User: The target is a bacterial four helix bundle protein.

Target sequence: MGNGEWAVGGDRPHERLDAWQQGTLLVKAIYGLSAGFPAEERFGLTQQMRRAAVSIPSNLAEGSARNGAREYAHFISVARGSLAELTTQIQIARMLGHLDDTTEILTLTDHVGRLLTGLHRKWSAQ

Starting nanobody binder, numbered sequentially: QVQLVESGGGLVQAGGSLRLSCAASGSFVIMFTSGWYRQAPGKQRELVAVIRVVGPADYADSVEGRSTISSDNAKNTVYLQLSSLKPEDTAVYYCNASVLTGDSGGKSEDYWGQGTQVTVSS

Backbone model:
């Protein structure tokens, strides 16, 4: 019973994107990881990382609601910038001893990065 | 401490279908790799299917074409749908997952469920 479900259920274009879906998973992972950070980071690295993570799928959603491929490509580029910021913050968290091993979370950020790059290339060619 | 809880097992007729569920406890947990193994009496535990956050799903030859593994990350749950069930699918099915939590310093840890019995009758 799935005929037309995505088109009928009010599916928004960004919700069908691998990049948006993986971006929301990344948000959940960052909330989980940063919940283990010291309380002193509540308004420091914890807050900053959560904000950068949330910005990724948020900009994809905003870009998809705008008119025109150039404008969408701009929001995708902003999402890529937020991912770079988050990736740096993950490395900082490791250097400060808040994370011992970042291999798996950085595998996820790399995956999201590849999806965003592909999406940006698609919409920049228009 | 993460716990994996399986459900959906039971007695089913050959040719039928069933859906196994495995839910991970905890807030903000991510199952980076999760899957199902099974162990029939007198046999070694064998992989049935695995799903990854990054990477492909993989299936054992014995269930390829008649099984689907999927995950719902909002519910921290992994599912195994088996169809065209055969008596040789009778086994205890175990959930396995590599779970990332805030308590592990960024490294996921392996967890196993207690197992759920699937019995396929002729």
């Amino acid at each position: 019973m799935g005929n037309g479900e995505w088109a009928v259920g009010g599916d928004r274009p960004h919700e069908r994107l691998d990049a948006w879906q993986q971006g929301t998973l990344l948000v959940k992972a960052i909330y989980g990881l940063s919940a283990g950070f010291p309380a002193e980071e509540r308004f420091g690295l914890t807050q900053q990382m959560r904000r950068a993570a949330v910005s990724i799928p948020s900009n994809l959603a905003e870009g998809s609601a705008r008119n025109g491929a150039r404008e969408y490509a701009h929001f995708i580029s902003v999402a890529r910038g937020s991912l770079a910021e988050l990736t740096t913050q993950i490395q900082i968290a490791r250097m400060l001893g808040h994370l011992d091993d970042t291999t798996e979370i950085l595998t996820l950020t790399d995956h999201v990065g590849r999806l965003l790059t592909g999406l940006h290339r698609k919409w920049s060619a228009q | 401490q993460v716990q994996l809880v399986e459900s959906g097992g039971g007695l089913v007729q050959a040719g039928g279908s069933l859906r196994l569920s495995c839910a991970a406890s905890g807030s903000f947990v991510i199952m980076f790799t999760s899957g199902w193994y099974r162990q029939a009496p007198g046999k070694q535990r064998e992989l049935v299917a695995v799903i990854r956050v990054v990477g492909p799903a993989d299936y054992a030859d014995s269930v390829e074409g008649r099984s689907t593994i999927s995950s719902d990350n909002a519910k921290n749950t992994v599912y195994l749908q088996l169809s065209s069930l055969k008596p040789e699918d009778t086994a205890v099915y175990y959930c396995n997952a590599s779970v990332l939590t805030g308590d592990s310093g960024g490294k996921s840890e392996d967890y196993w469920g207690q197992g759920t019995q699937v019995t396929v009758s002729s």

Reply: All structures and binding outcomes here come from computational prediction, not measurement.

User: The first trial is F28G/S108A. Binder Phe28, in CDR1, rests against target Tyr31 and Gly32, while Ser108, in CDR3, hydrogen-bonds to target Glu104 through backbone and side chain. How does affinity respond?

Reply: Predicted affinity decreases, so the start remains the working design. Gly28 only grazes Gly32, and Ala108 touches Glu104 without either hydrogen bond. Losing the ring's coverage of the helix, the polar contacts, or both could explain it.

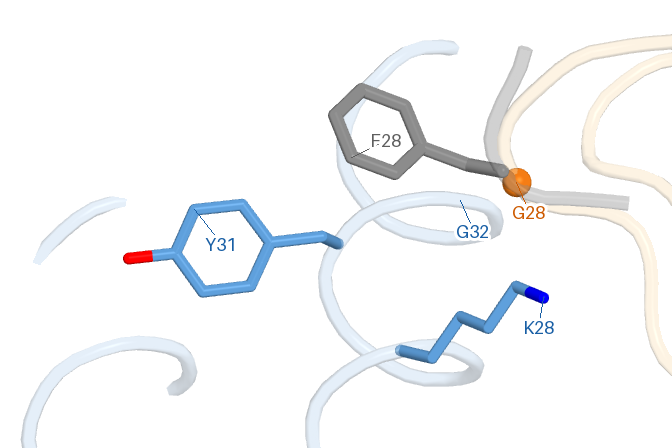
F28G beside target Tyr31 and Gly32, with the old side chain gray, the new one orange and target residues blue. These views use one predicted model apiece and draw its polar contacts as dashes; the description keeps to bonds found in a majority of the models.

User: F28Q/L100F/S108H changes the same two positions plus CDR3 Leu100, which contacts target Leu33. Would the binder hold on more firmly?

Reply: No, far less firmly in the prediction. No reliable bound arrangement emerges, so there are no contacts to show which mutation is responsible.

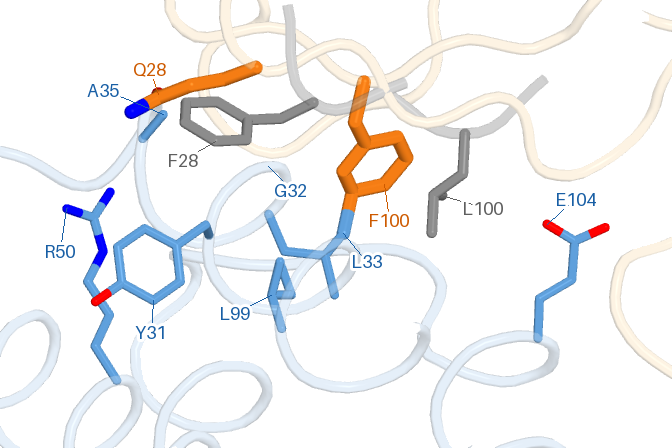
F28Q and L100F with target Tyr31, Gly32 and Leu33.

User: Is F28N/S108N worth pursuing? Asparagine replaces both the ring on target Tyr31 and Gly32 and the serine bonded to Glu104.

Reply: No, it is predicted to bind worse. Asn28 keeps Gly32 but loses Tyr31, and Asn108 meets Glu104 without hydrogen bonding. Binder Gly105 also loses its backbone bond to target Asp101. A small amide is probably a poor substitute for a broad aromatic face.

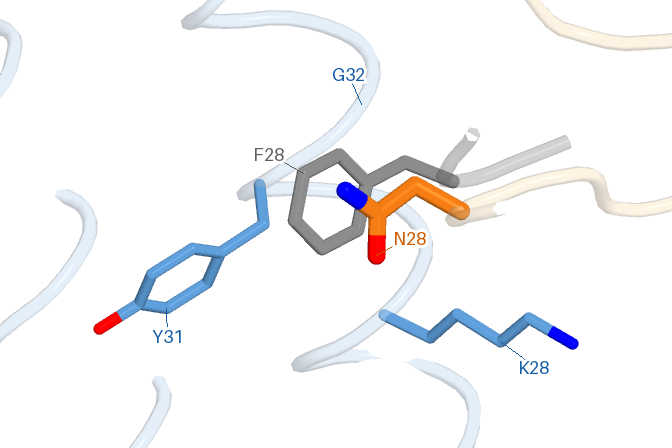
F28N near target Lys28, Tyr31 and Gly32.

User: How does V29Y/V54R/K107H rank against the working design? CDR1 Val29 brushes target Lys28, CDR2 Val54 sits against Thr107, Leu108 and His111, and CDR3 Lys107 lies on Asp101.

Reply: Far below it in predicted binding. The binder shifts, and Tyr29 takes over target Tyr31 and Gly32 from Phe28. Arg54 retains only His111, while His107 hydrogen-bonds to Asp100. The new contacts seem not to repay the disruption of the original fit.

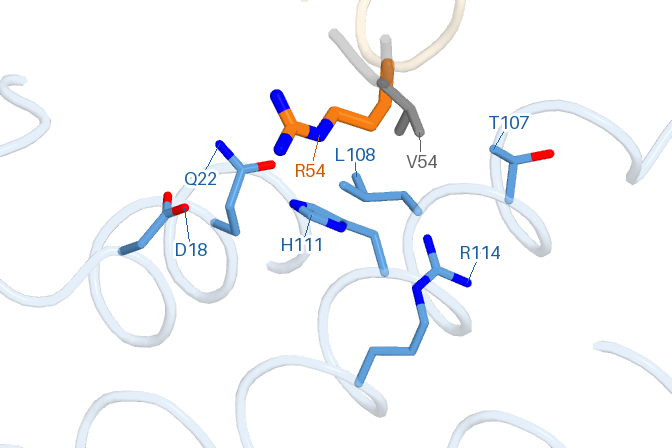
V54R near target Thr107, Leu108 and His111.

User: In V53F/L100Q, CDR2 Val53 starts on target Leu25, and Leu100 on target Leu33. What is the effect on affinity?

Reply: Computed affinity drops sharply. Phe53 reaches both Leu25 and Leu108, but binder Ile30 loses Leu25 and Ser108 loses its backbone bond to Glu104. Gln100 only skims Leu33 and Asp101. The ring may crowd its neighbors, and polar glutamine probably suits Leu33 poorly.

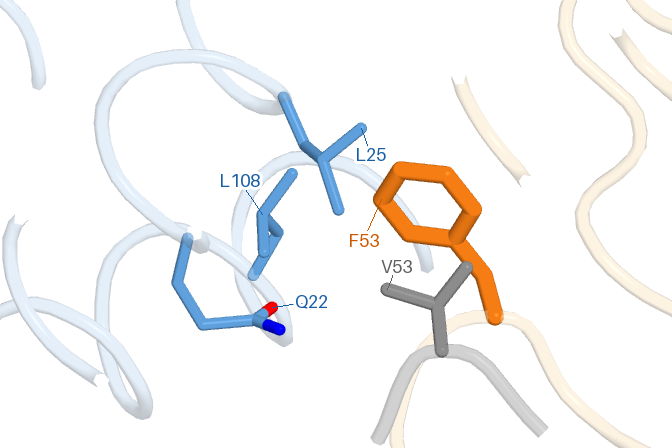
V53F among target Gln22, Leu25 and Leu108.

User: Would V54Y/T101V/S108T grip more firmly? Val54 contacts target Thr107, Leu108 and His111, CDR3 Thr101 grazes Gly32 and Leu33, and Ser108 bonds to Glu104.

Reply: No, the modelled grip is weaker. Tyr54 loses Leu108, Val101 has no stable contact, and Thr108 touches Glu104 without hydrogen bonds. Binder Val53 gains a backbone bond to target Gln22, apparently too little to compensate.

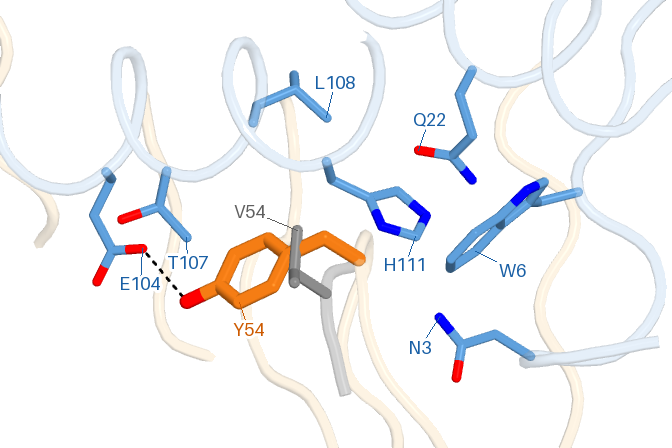
V54Y beside target Thr107, Leu108 and His111.

User: Is F32I/V54T worth pursuing? CDR1 Phe32 lies against target Glu104 and Leu108, and Val54 against Thr107, Leu108 and His111.

Reply: Yes, it is predicted to bind better and becomes the working design. Ile32 keeps only Glu104, and Thr54 only His111. Binder Ser108 loses its backbone bond to Glu104, while Val53 gains one to Gln22. The contacts don't readily explain the improvement, since that Gln22 bond also appeared in the previous trial. Compact side chains may simply fit these helices more comfortably.

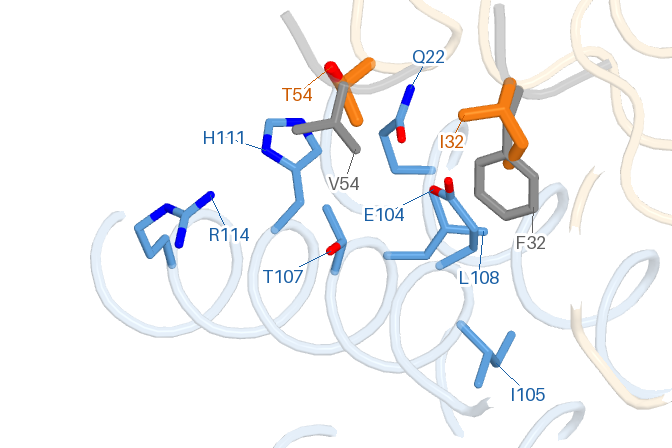
V54T and F32I with target Gln22, Glu104, Leu108 and His111.

User: Where does T54A/G106A rank? Thr54 now rests on target His111, and CDR3 Gly106 lightly touches Leu33, Leu99, Asp101 and Glu104.

Reply: Far below the working design, with no dependable binding mode predicted. Alanine may offer His111 too little, or the loop may need glycine's flexibility at 106. This trial cannot separate the two.

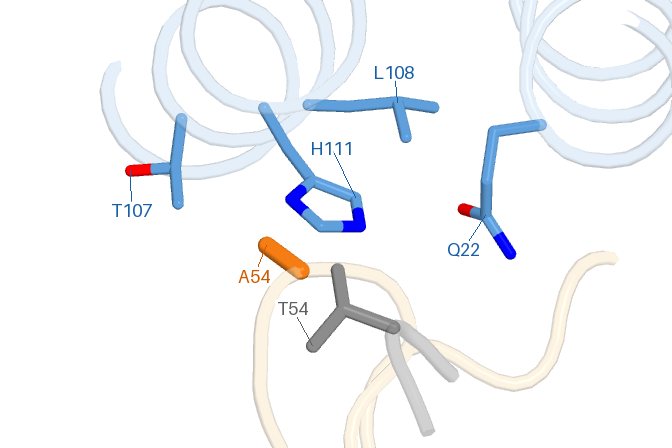
T54A near target Thr107, Leu108 and His111.

User: What does I32L/S108A do to affinity? Ile32 contacts target Glu104, and Ser108 hydrogen-bonds to it.

Reply: There is no discernible predicted effect, so the working design stays. Leu32 adds contact with target Leu108, while Ala108 hardly reaches Glu104. Either the changes offset each other or neither matters much, suggesting that the serine's hydrogen bond is dispensable here.

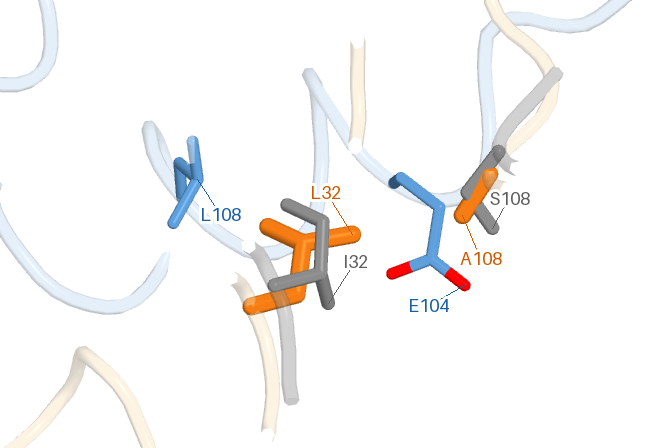
I32L and S108A beside target Glu104 and Leu108.

User: With I32R/G102A/S108A, would the hold be firmer? Ile32 and Ser108 both meet target Glu104, and CDR3 Gly102 skims Gly32, Leu33 and Gly36.

Reply: No, it is expected to be much weaker, and no convincing complex forms. S108A was tolerated alongside leucine, so suspicion falls on the other two mutations. Arginine could in principle pair with Glu104, but may be too long and polar near target Leu108.

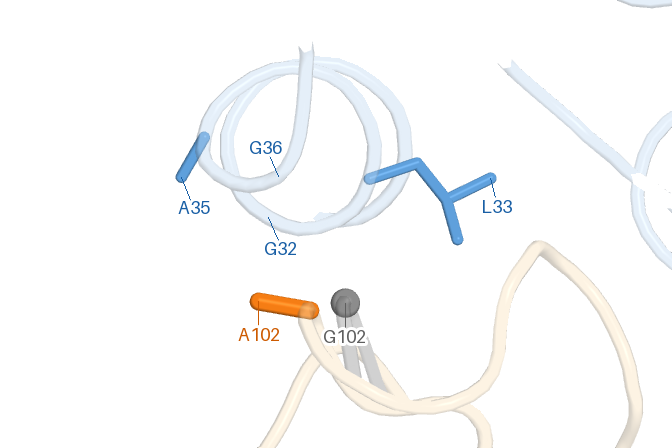
G102A near target Gly32, Leu33, Ala35 and Gly36.

User: Is L100I/G105V worth pursuing? Leu100 leans on target Leu33, and CDR3 Gly105 makes backbone-to-backbone hydrogen bonds with target Asp100 and Asp101.

Reply: No, predicted binding is far worse, and the binder's placement is uncertain. Both new side chains branch right next to the backbone, which might distort the loop where it pairs with the target.

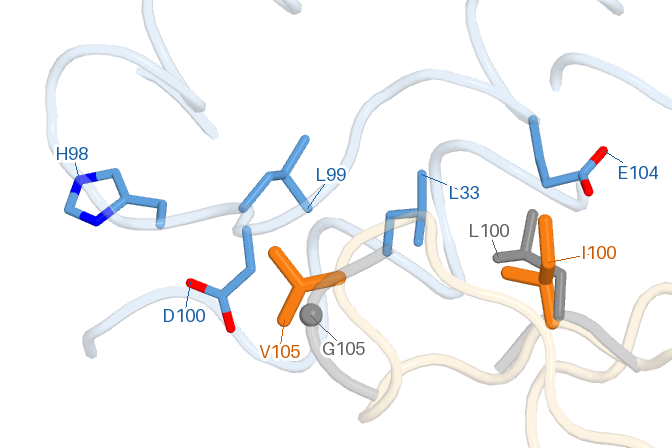
L100I and G105V, overlaid on the earlier design's pose, near target Leu33 and Asp100.

User: How does G102P/G105R rank? Gly102 grazes target Gly32, Leu33 and Gly36, and Gly105 pairs with the backbone of Asp100 and Asp101.

Reply: Above the working design in predicted binding, so it takes that place. Arg105 keeps both backbone bonds, forms a salt bridge with target Asp100 and hydrogen-bonds to the Gly97 backbone. Pro102 settles on Gly32, and binder Leu100 trades Leu33 for Glu104. Arginine plausibly complements this acidic loop while proline stiffens CDR3, though neither is tested alone.

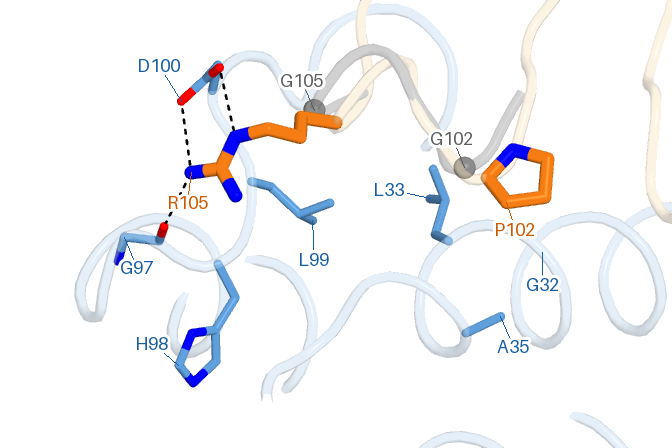
G105R and G102P with target Gly32, Gly97 and Asp100.

User: How does I32Y/T54D/S108A affect affinity? Ile32 contacts target Glu104, Ser108 now just brushes it, and Thr54 touches His111 with a backbone hydrogen bond.

Reply: Predicted affinity falls steeply. Tyr32 contacts Glu104 and Thr107, and Ala108 lies against Glu104. Asp54 still touches His111 but loses the hydrogen bond. That loss, a charge near the target's Leu108, or tyrosine's bulk could be responsible.

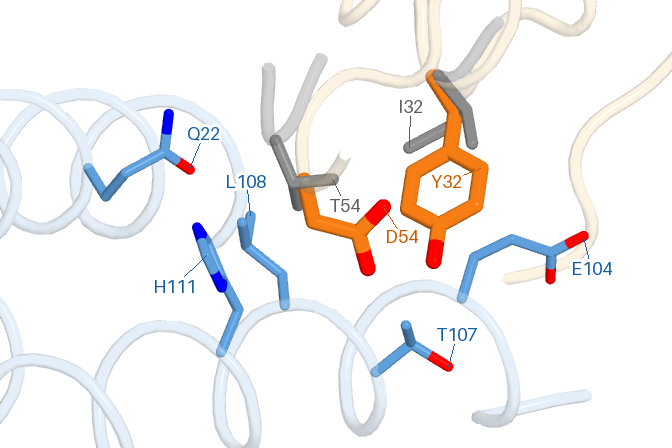
I32Y and T54D near target Glu104, Thr107 and His111.

User: Would I30E/P102V hold more firmly? CDR1 Ile30 covers target Leu25, Lys28 and Ala29, and Pro102 sits on Gly32.

Reply: No, far less firmly by prediction. Glu30 makes a salt bridge with Lys28 but gives up Leu25 and Ala29, and Val102 only grazes Gly32, Ala35 and Gly36. Binder Phe28 loses Tyr31 and Gly32, while Val29 moves onto Ala29 and Gly32, losing a backbone bond to Lys28. The new charge pair probably cannot make up for the displaced CDR1.

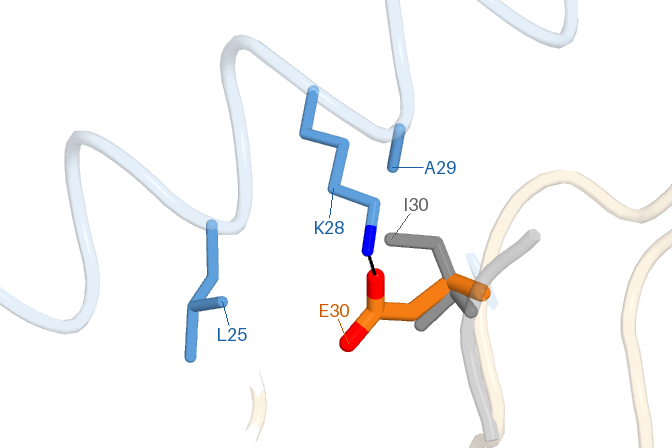
I30E beside target Leu25, Lys28 and Ala29.

User: Is I30T/V53S/D110E worth pursuing? Ile30 covers target Leu25, Lys28 and Ala29, Val53 touches Leu25 and bonds to Gln22 through its backbone, and CDR3 Asp110 has no lasting target contact.

Reply: Yes, it is predicted to bind better and becomes the working design. Thr30 keeps only Ala29, Ser53 keeps only the Gln22 bond, and Glu110 stays unengaged. Binder Phe28 gains Ala35, Leu100 regains Leu33, and Pro102 leaves Gly32. Smaller residues may let neighboring loops seat better, but no single mutation can be credited.

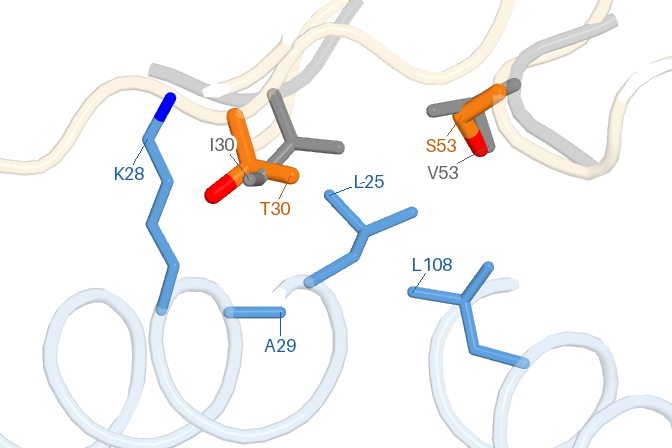
I30T and V53S near target Leu25, Lys28 and Ala29.

User: Which design is best overall, and what does this target want?

Reply: The best combines I30T/F32I/V53S/V54T/G102P/G105R/D110E, with a confidently modelled interface and far better predicted binding than the start.

Final sequence: QVQLVESGGGLVQAGGSLRLSCAASGSFVTMITSGWYRQAPGKQRELVAVIRSTGPADYADSVEGRSTISSDNAKNTVYLQLSSLKPEDTAVYYCNASVLTPDSRGKSEEYWGQGTQVTVSS

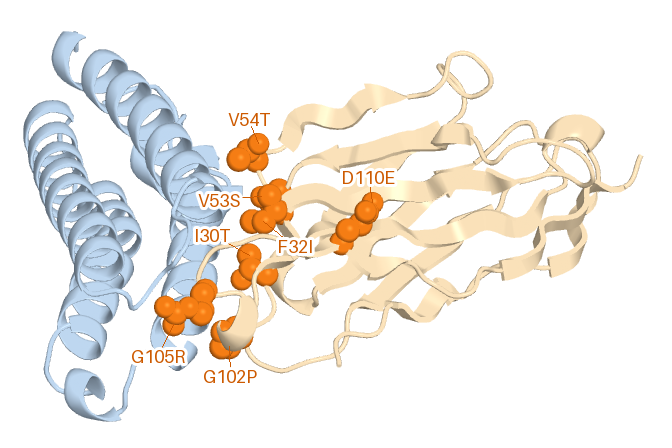
The final complex, with the target pale blue, the binder pale orange and side chains that differ from the start as orange spheres.

On the target's helices, the predictions favor aromatic Phe28 over Tyr31, Gly32 and Ala35, and Leu100 against Leu33 and Glu104. The binder's framework helps too: Asn73 touches target Leu25, and both it and Asn76 hydrogen-bond to Lys28.

At the acidic target loop, they favor Arg105, which combines backbone pairing with a salt bridge to Asp100, and Lys107 against Asp101. Nearby in CDR3, they favor keeping Gly106 and placing Pro102 by target Ala35.

Elsewhere, compact, uncharged side chains are preferred: Thr30 on target Ala29, Ser53 by Gln22, Thr54 on His111, and isoleucine or leucine at binder position 32.

Since every trial combines mutations, the warnings are tentative. The predictions disfavor replacing Phe28 or Leu100, large rings at 53 or 54, charges at 30, 32 or 54, and valine at 105. A new salt bridge looks most useful when the surrounding contacts survive.